The target was a phosphotyrosine protein phosphatase I domain-containing protein from Listeria.

Target sequence: MNILLICTGNTCRSPMAEGILRKARPDVFVRSRGLSAKEGAPLSAEAERILRDEGLLFSHEAHQLRQEDLAWADKIFVMTAAQLALLRSIFPVEEKKFALISLEGKDIFDPFSGGEVEYRLAFDALRTAIYERFL

Starting nanobody, numbered sequentially along the chain: QVQLQESGGGLVQPGGSLRLSCAASGSISGLIFMGWYRQPPGKQREWVATIFSNGFIEYADSVKGRFAISRDNAKNTVYLQMNDLKPEDTAVYYCNAASDTEESWGQGTQVTVSS

In silico complex, binder last:
């Protein structure tokens, strides 16, 4: 099963989610992409630190979402309701593949401008959401 | 909050051109994308084009090759160049913009394509 995870920059939320999911479900194939990524950008320092401390670090560079990623994916998970609405409008063929990562329907807030606390909160929210959905 | 103001609509003959503008103001630093939707008479609003903050662009199939979206970052303004207009392009055109958590809409500008 092919899982695509989308956030805005592909340096914080979606790579953290990818690390969590790879560990929780080693039987699935996971990619993460950004809606507005700087191609090749590294993980944010805080995301890298959390992933390292949790034993979840992997080789990652930011990549822009492309049509071929949508075709590859069986299921596509996004962080916020605004992202979900946009993607369903733009990619109507793939509409049924899209869902919020949170089963409760809650947005996973962008920690980008925050510090260690904000990144920890986002990571914990992603871990909870992924465990509820995939375990 | 983000405020959006459309302009450039009007009456045009089939095969003609119009250029729509959408100026953004307010709390614009967090915007991920800006774009255009349209609502034809008696129909639901439909997506037309989107430009992302990193410069990536997507179009609806019905307008590819005829419409071009562009952005002037200095003016925080997005444009929709509409060429080879057809009667089925008649609609109210809405600008939209979104951040990670919030979506904003303009009031709309009427485009009428009629002989």
């Amino acid at each position: 099963m092919n899982i695509l995870l989308i956030c805005t920059g592909n340096t914080c939320r979606s790579p953290m989610a990818e690390g969590i999911l790879r560990k929780a479900r080693p039987d699935v194939f996971v990619r993460s992409r950004g809606l507005s990524a700087k191609e090749g950008a590294p993980l944010s320092a805080e995301a890298e630190r959390i992933l390292r401390d949790e034993g979840l670090l992997f080789s990652h560079e930011a990549h822009q979402l492309r049509q071929e990623d949508l075709a590859w994916a069986d299921k596509i998970f996004v962080m916020t309701a605004a992202q979900l609405a946009l993607l369903r409008s733009i990619f109507p063929v793939e509409e049924k593949k899209f869902a919020l990562i949170s089963l409760e329907g809650k947005d996973i807030f962008d920690p980008f401008s925050g510090g260690e606390v904000e990144y920890r909160l986002a990571f914990d929210a992603l871990r909870t959401a992924i465990y509820e959905r995939f375990l | 909050q983000v405020q959006l103001q459309e302009s450039g609509g009007g009456l045009v003959q089939p095969g003609g051109s119009l250029r729509l503008s959408c100026a953004a103001s307010g709390s614009i630093s967090g915007l991920i994308f800006m774009g255009w939707y349209r609502q034809p008479p008696g129909k639901q609003r439909e997506w037309v084009a989107t430009i992302f903050s990193n410069g990536f662009i997507e179009y609806a199939d019905s307008v590819k090759g005829r419409f071009a979206i562009s952005r002037d970052n200095a003016k925080n303004t997005v444009y929709l160049q509409m060429n080879d207009l057809k009667p089925e392009d008649t609609a109210v055109y809405y600008c939209n913009a979104a951040s990670d958590t919030e979506e904003s809409w303009g009031q709309g500008t009427q485009v009428t394509v009629s002989s």

Nothing here was measured: every structure and every effect on binding came from a computer model.

The first design combined N54Q and F56Q in the nanobody's CDR2, and predicted affinity declined from the start. Asn54 had hydrogen-bonded to the target's Ser36, Ala37 and Gln64, while Phe56 lay against Gln64 and Arg66. The variant could not be placed reliably on the target. A longer amide may have overshot those bonds, or the lost ring may have mattered; neither swap was kept.

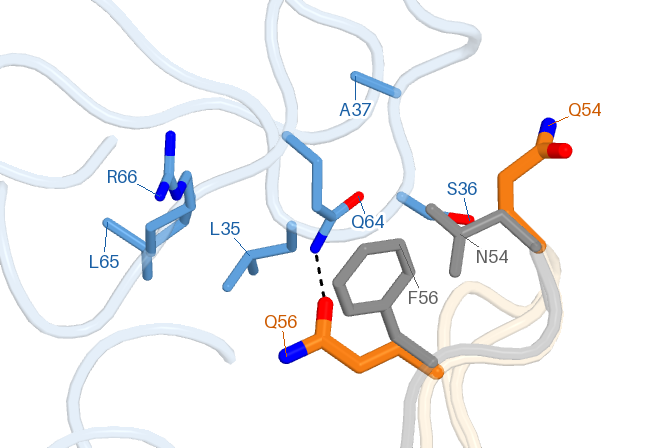
N54Q and F56Q near the target's Ser36, Ala37, Gln64 and Arg66, with old side chains in gray, new ones in orange and target residues in blue. Only one of the repeated predictions is pictured each time, with dashes for its possible hydrogen bonds; the discussion ignores those that don't recur across predictions.

Under E103I, in CDR3, computed affinity moved upward. Glu103 had made no lasting contact, whereas isoleucine settled against Ala82 on a target helix, and the binder's Asp100 picked up a hydrogen bond to the target's Thr8. A nonpolar side chain plausibly suited alanine's methyl group better than a charged one. This became the working design.

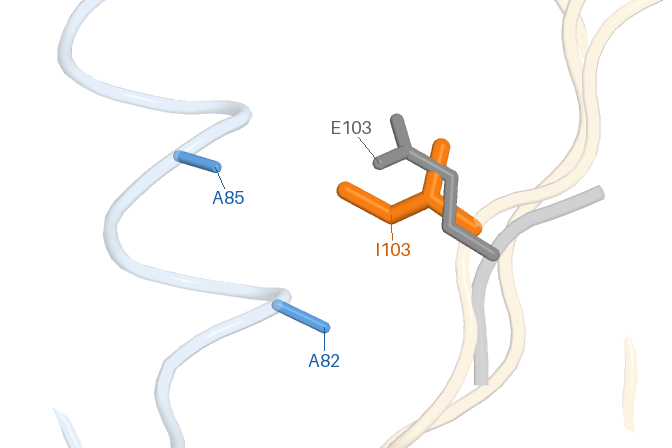
E103I beside the target's Ala82 and Ala85.

The short version for F56Y with E102R: likely no change in binding. Tyr56 rested against the target's Gln64 and Arg66 just as phenylalanine had. In CDR3, position 102 only grazed the target's Ala82 with either charge, which may explain why the reversal seemed to matter little. The working design stayed as it was.

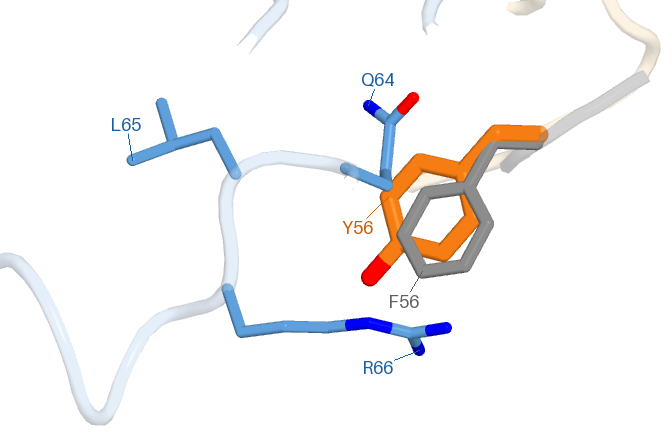
F56Y beside the target's Gln64 and Arg66.

The model suggested that N54S with D100S left affinity far lower than before. Besides Asn54's CDR2 network, this put at stake Asp100's salt bridge to the target's Arg13 and its hydrogen bonds to Thr8, Gln83 and, through backbone, Thr80. Serine is shorter than either residue and cannot form a salt bridge. No dependable complex emerged, and the loss could not be assigned to one swap. Both were dropped.

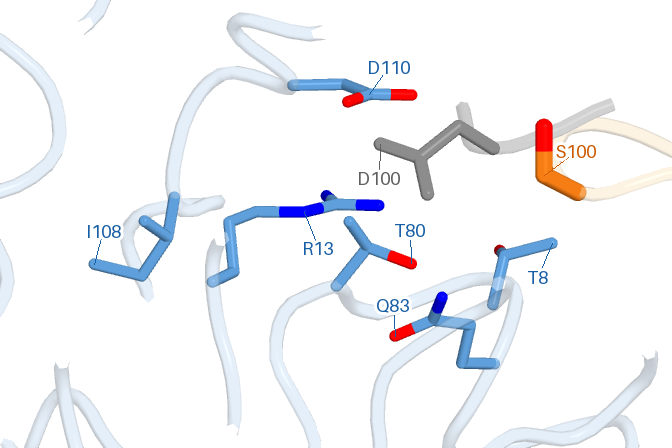
D100S among the target's Thr8, Arg13, Thr80, Gln83 and Asp110.

The binder bearing S53G and F56Y, both in CDR2, was predicted to stick far better than the working design. Gly53 gave up serine's hydrogen bond to the target's Ser36, while Tyr56 kept the ring's usual partners. Elsewhere, the binder's Phe33, Thr50 and Ala98 gained contact with the target's Leu35, Ile90 and Leu86, respectively, and its Phe52 left Leu86.

Perhaps removing serine let the binder settle differently on this hydrophobic patch. The earlier neutral result with F56Y pointed toward S53G, though that swap was never tried alone. Both were carried forward.

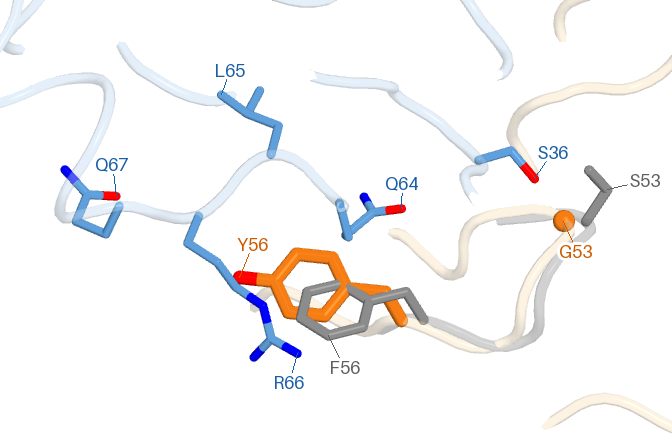
S53G and F56Y near the target's Ser36, Gln64 and Arg66.

Carrying T50F, the modelled complex appeared about as stable as the working design's. This CDR2 position leaned on the target's helical Ile90 with either side chain. The binder's Phe33 and Trp47 gained contacts with Ile90 and its Ile103 reached Ala85, but Phe33 lost Leu35 and Glu58 lost Phe91. The gains and losses may have cancelled, and Thr50 stayed.

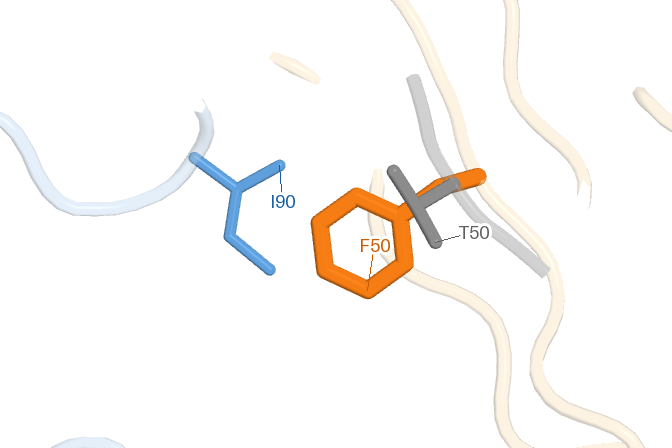
T50F beside the target's Ile90.

For S99E with I103L, both in CDR3, the affinity prediction was a steep decline. Ser99 had only brushed the target's Ala82, while Ile103 now sat against Ala82 and Leu86. The variant had no trustworthy placement, so the cause remained uncertain. Glutamate might have brought an unwelcome charge to a nonpolar surface, or leucine's different branching might have fitted poorly. Neither was kept.

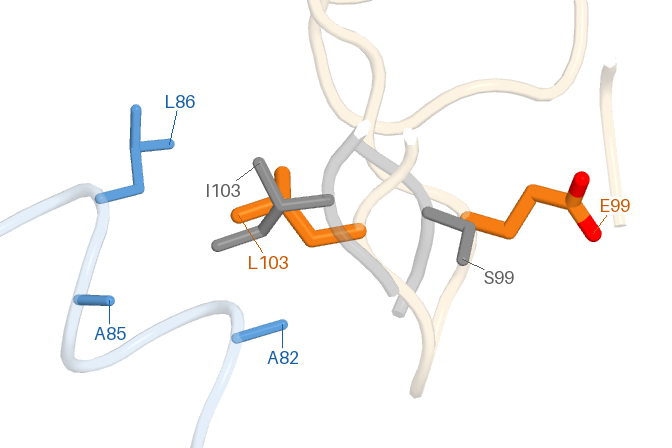
S99E and I103L near the target's Ala82, Ala85 and Leu86.

Under F33L and E58S, predicted affinity hardly moved. In CDR1, Leu33 held on to the target's Leu86 but lost phenylalanine's contact with Leu35. In CDR2, Ser58 only skimmed the target's Phe91, which glutamate had rested against. These contacts may have been worth little, or the swaps may have offset each other. The working design was unchanged.

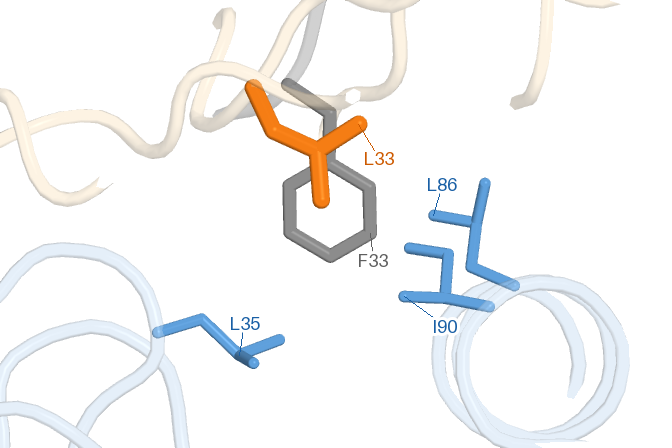
F33L near the target's Leu35, Leu86 and Ile90.

The short version for D100S with T101I, in CDR3: likely much worse binding. Thr101 had made only glancing contact with the target's Thr80, Ala82 and Asp107, while Asp100 held the salt bridge to Arg13 and its surrounding hydrogen bonds. The model found no convincing pose, and the pair was discarded. D100S had now featured in two large losses, suggesting that the aspartate was valuable despite the like charge of the target's nearby Asp110, though neither design isolated it.

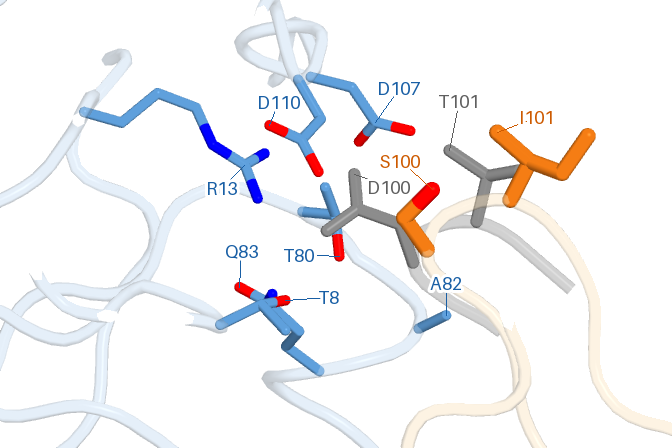
D100S and T101I, laid onto the earlier design's pose, near the target's Arg13, Thr80, Gln83 and Asp107.

The model suggested that F33S, in CDR1, left affinity far higher than before. Phenylalanine had contacted the target's Leu35 and Leu86, whereas serine scarcely reached Leu86, and the binder's Ile103 also lost Ala82. The gains came in CDR2: Gly53 formed a backbone hydrogen bond to the target's Ser36, Asn54 nestled against Ala37, and Glu58 hydrogen-bonded to Gln67.

Removing bulk may have let CDR2 seat better, something the still sizeable leucine might not have allowed. F33S joined the working design.

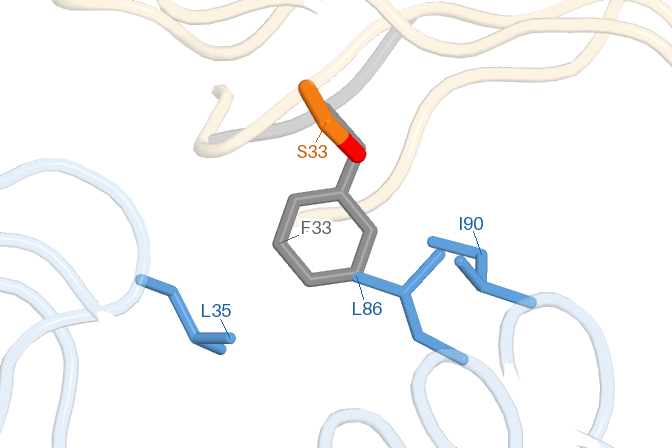
F33S near the target's Leu35, Leu86 and Ile90.

The binder bearing A98V, in CDR3, was expected to hold the target about as well as the working design. Valine kept alanine's contact with the target's Leu86 and added Ala82, which the binder's Ile103 also regained. Meanwhile, Ile103 lost Ala85 and Glu58 let go of Gln67. It looked like an even trade, and the swap was not adopted.

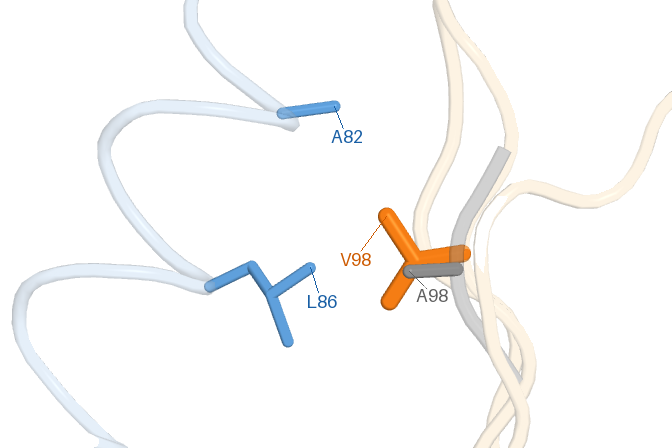
A98V beside the target's Ala82 and Leu86.

Carrying F52R and N54G in CDR2, the complex appeared far less stable in the model, which could not settle on a pose. Phe52 had covered the target's Leu35, a poor partner for arginine's charge, and glycine removed the Asn54 side chain from its place among Ser36, Ala37 and Gln64. Either could have been responsible, although every design that replaced Asn54 had now lost ground. Both swaps were dropped.

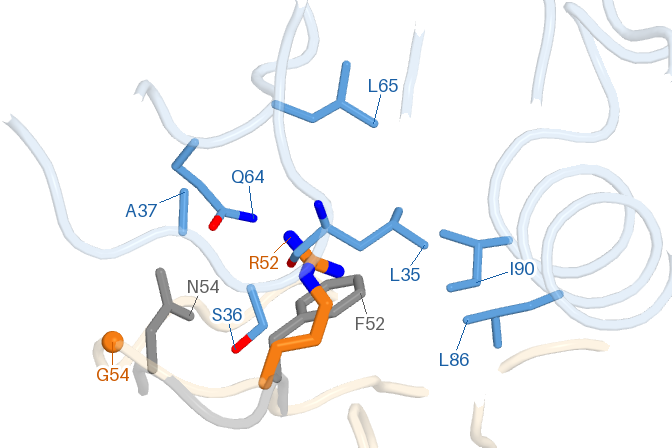
F52R and N54G, laid onto the earlier design's pose, near the target's Leu35, Ser36, Ala37 and Gln64.

For E58L with A98V, the affinity prediction was an improvement over the working design. Leu58 gave up glutamate's hydrogen bond to the target's Gln67 but stayed against Phe91. Val98 rested on Leu86, and the binder's Ile103 shifted from Ala85 and Leu86 to Ala82.

Since A98V alone had been neutral on the same background, E58L probably made the difference, by itself or together with valine. Leucine offers an aromatic ring a fully nonpolar neighbor, which neither glutamate nor serine does. Both swaps were carried forward.

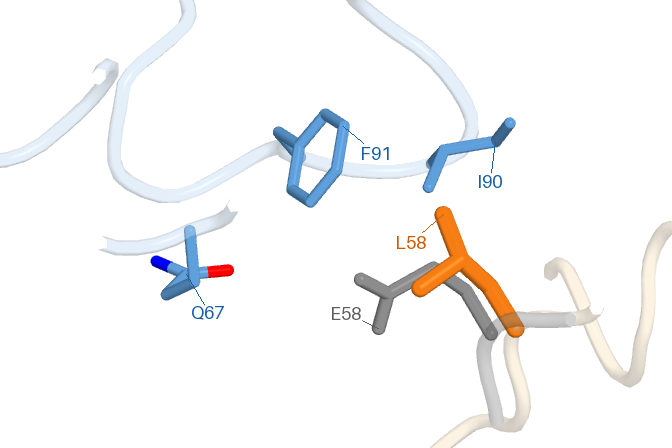
E58L near the target's Gln67, Ile90 and Phe91.

Under G53H, in CDR2, computed affinity stayed about level. Glycine's backbone hydrogen bond to the target's Ser36 gave way to a faint touch from histidine. The contacts did not explain why that cost nothing, but the result argued against a strict need for a tiny residue here. Gly53 was retained.

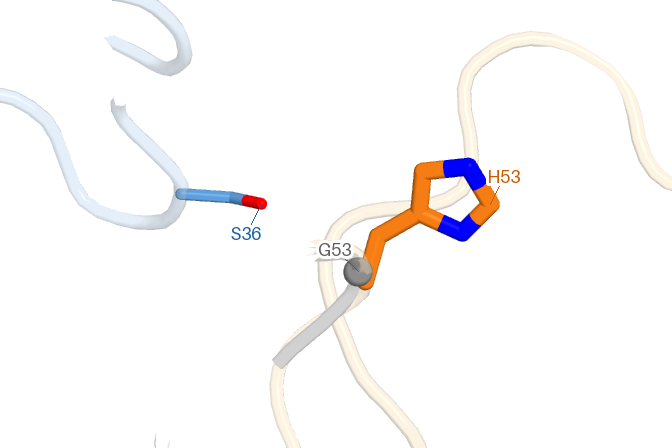
G53H beside the target's Ser36.

The short version for E102Y: likely no change in binding. Like glutamate and arginine before it, tyrosine at this CDR3 position hardly met the target's Ala82, presumably because it lay at the fringe of the interface. The swap was left out.

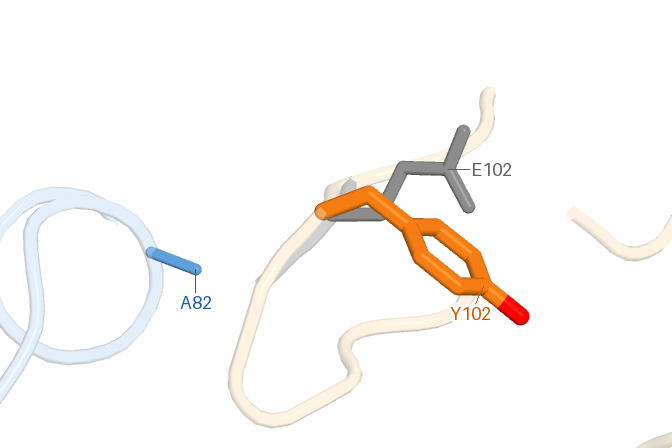
E102Y near the target's Ala82.

The best design overall carried F33S, S53G, F56Y, E58L, A98V and E103I. It was predicted to bind far better than the start, with a confidently modelled interface.

Final sequence: QVQLQESGGGLVQPGGSLRLSCAASGSISGLISMGWYRQPPGKQREWVATIFGNGYILYADSVKGRFAISRDNAKNTVYLQMNDLKPEDTAVYYCNAVSDTEISWGQGTQVTVSS

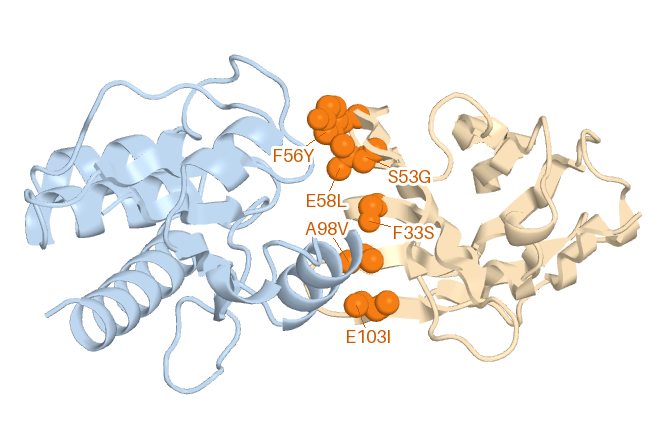
The whole final complex, with the target in pale blue, the binder in pale orange and side chains that differ from the start as orange spheres.

For this target, the predictions favored two polar anchors on the binder: Asn54, hydrogen-bonding to the target's Ser36, Ala37 and Gln64, and Asp100, pairing with Arg13 and bonding to Thr80 and Gln83. Every design that replaced either fared worse, though always alongside another swap.

Around those anchors, the predictions favored mostly nonpolar contacts: the binder's Ile103 on the target's Ala82, Val98 or alanine on Leu86, Leu58 on Phe91, Phe52 on Leu35, and an aromatic ring at 56 against Gln64 and Arg66. The binder's Ile32, Tyr37 and Trp47 also met the target, but were never varied. Position 33 did best with a small serine, and 53 did as well with histidine as with glycine.

Extra bulk at 50 and new side chains at 102 brought no predicted gain. The changes to avoid were disturbing either anchor and, less certainly because each came paired with another swap, putting a charge at 52 or 99 or exchanging Ile103 for leucine.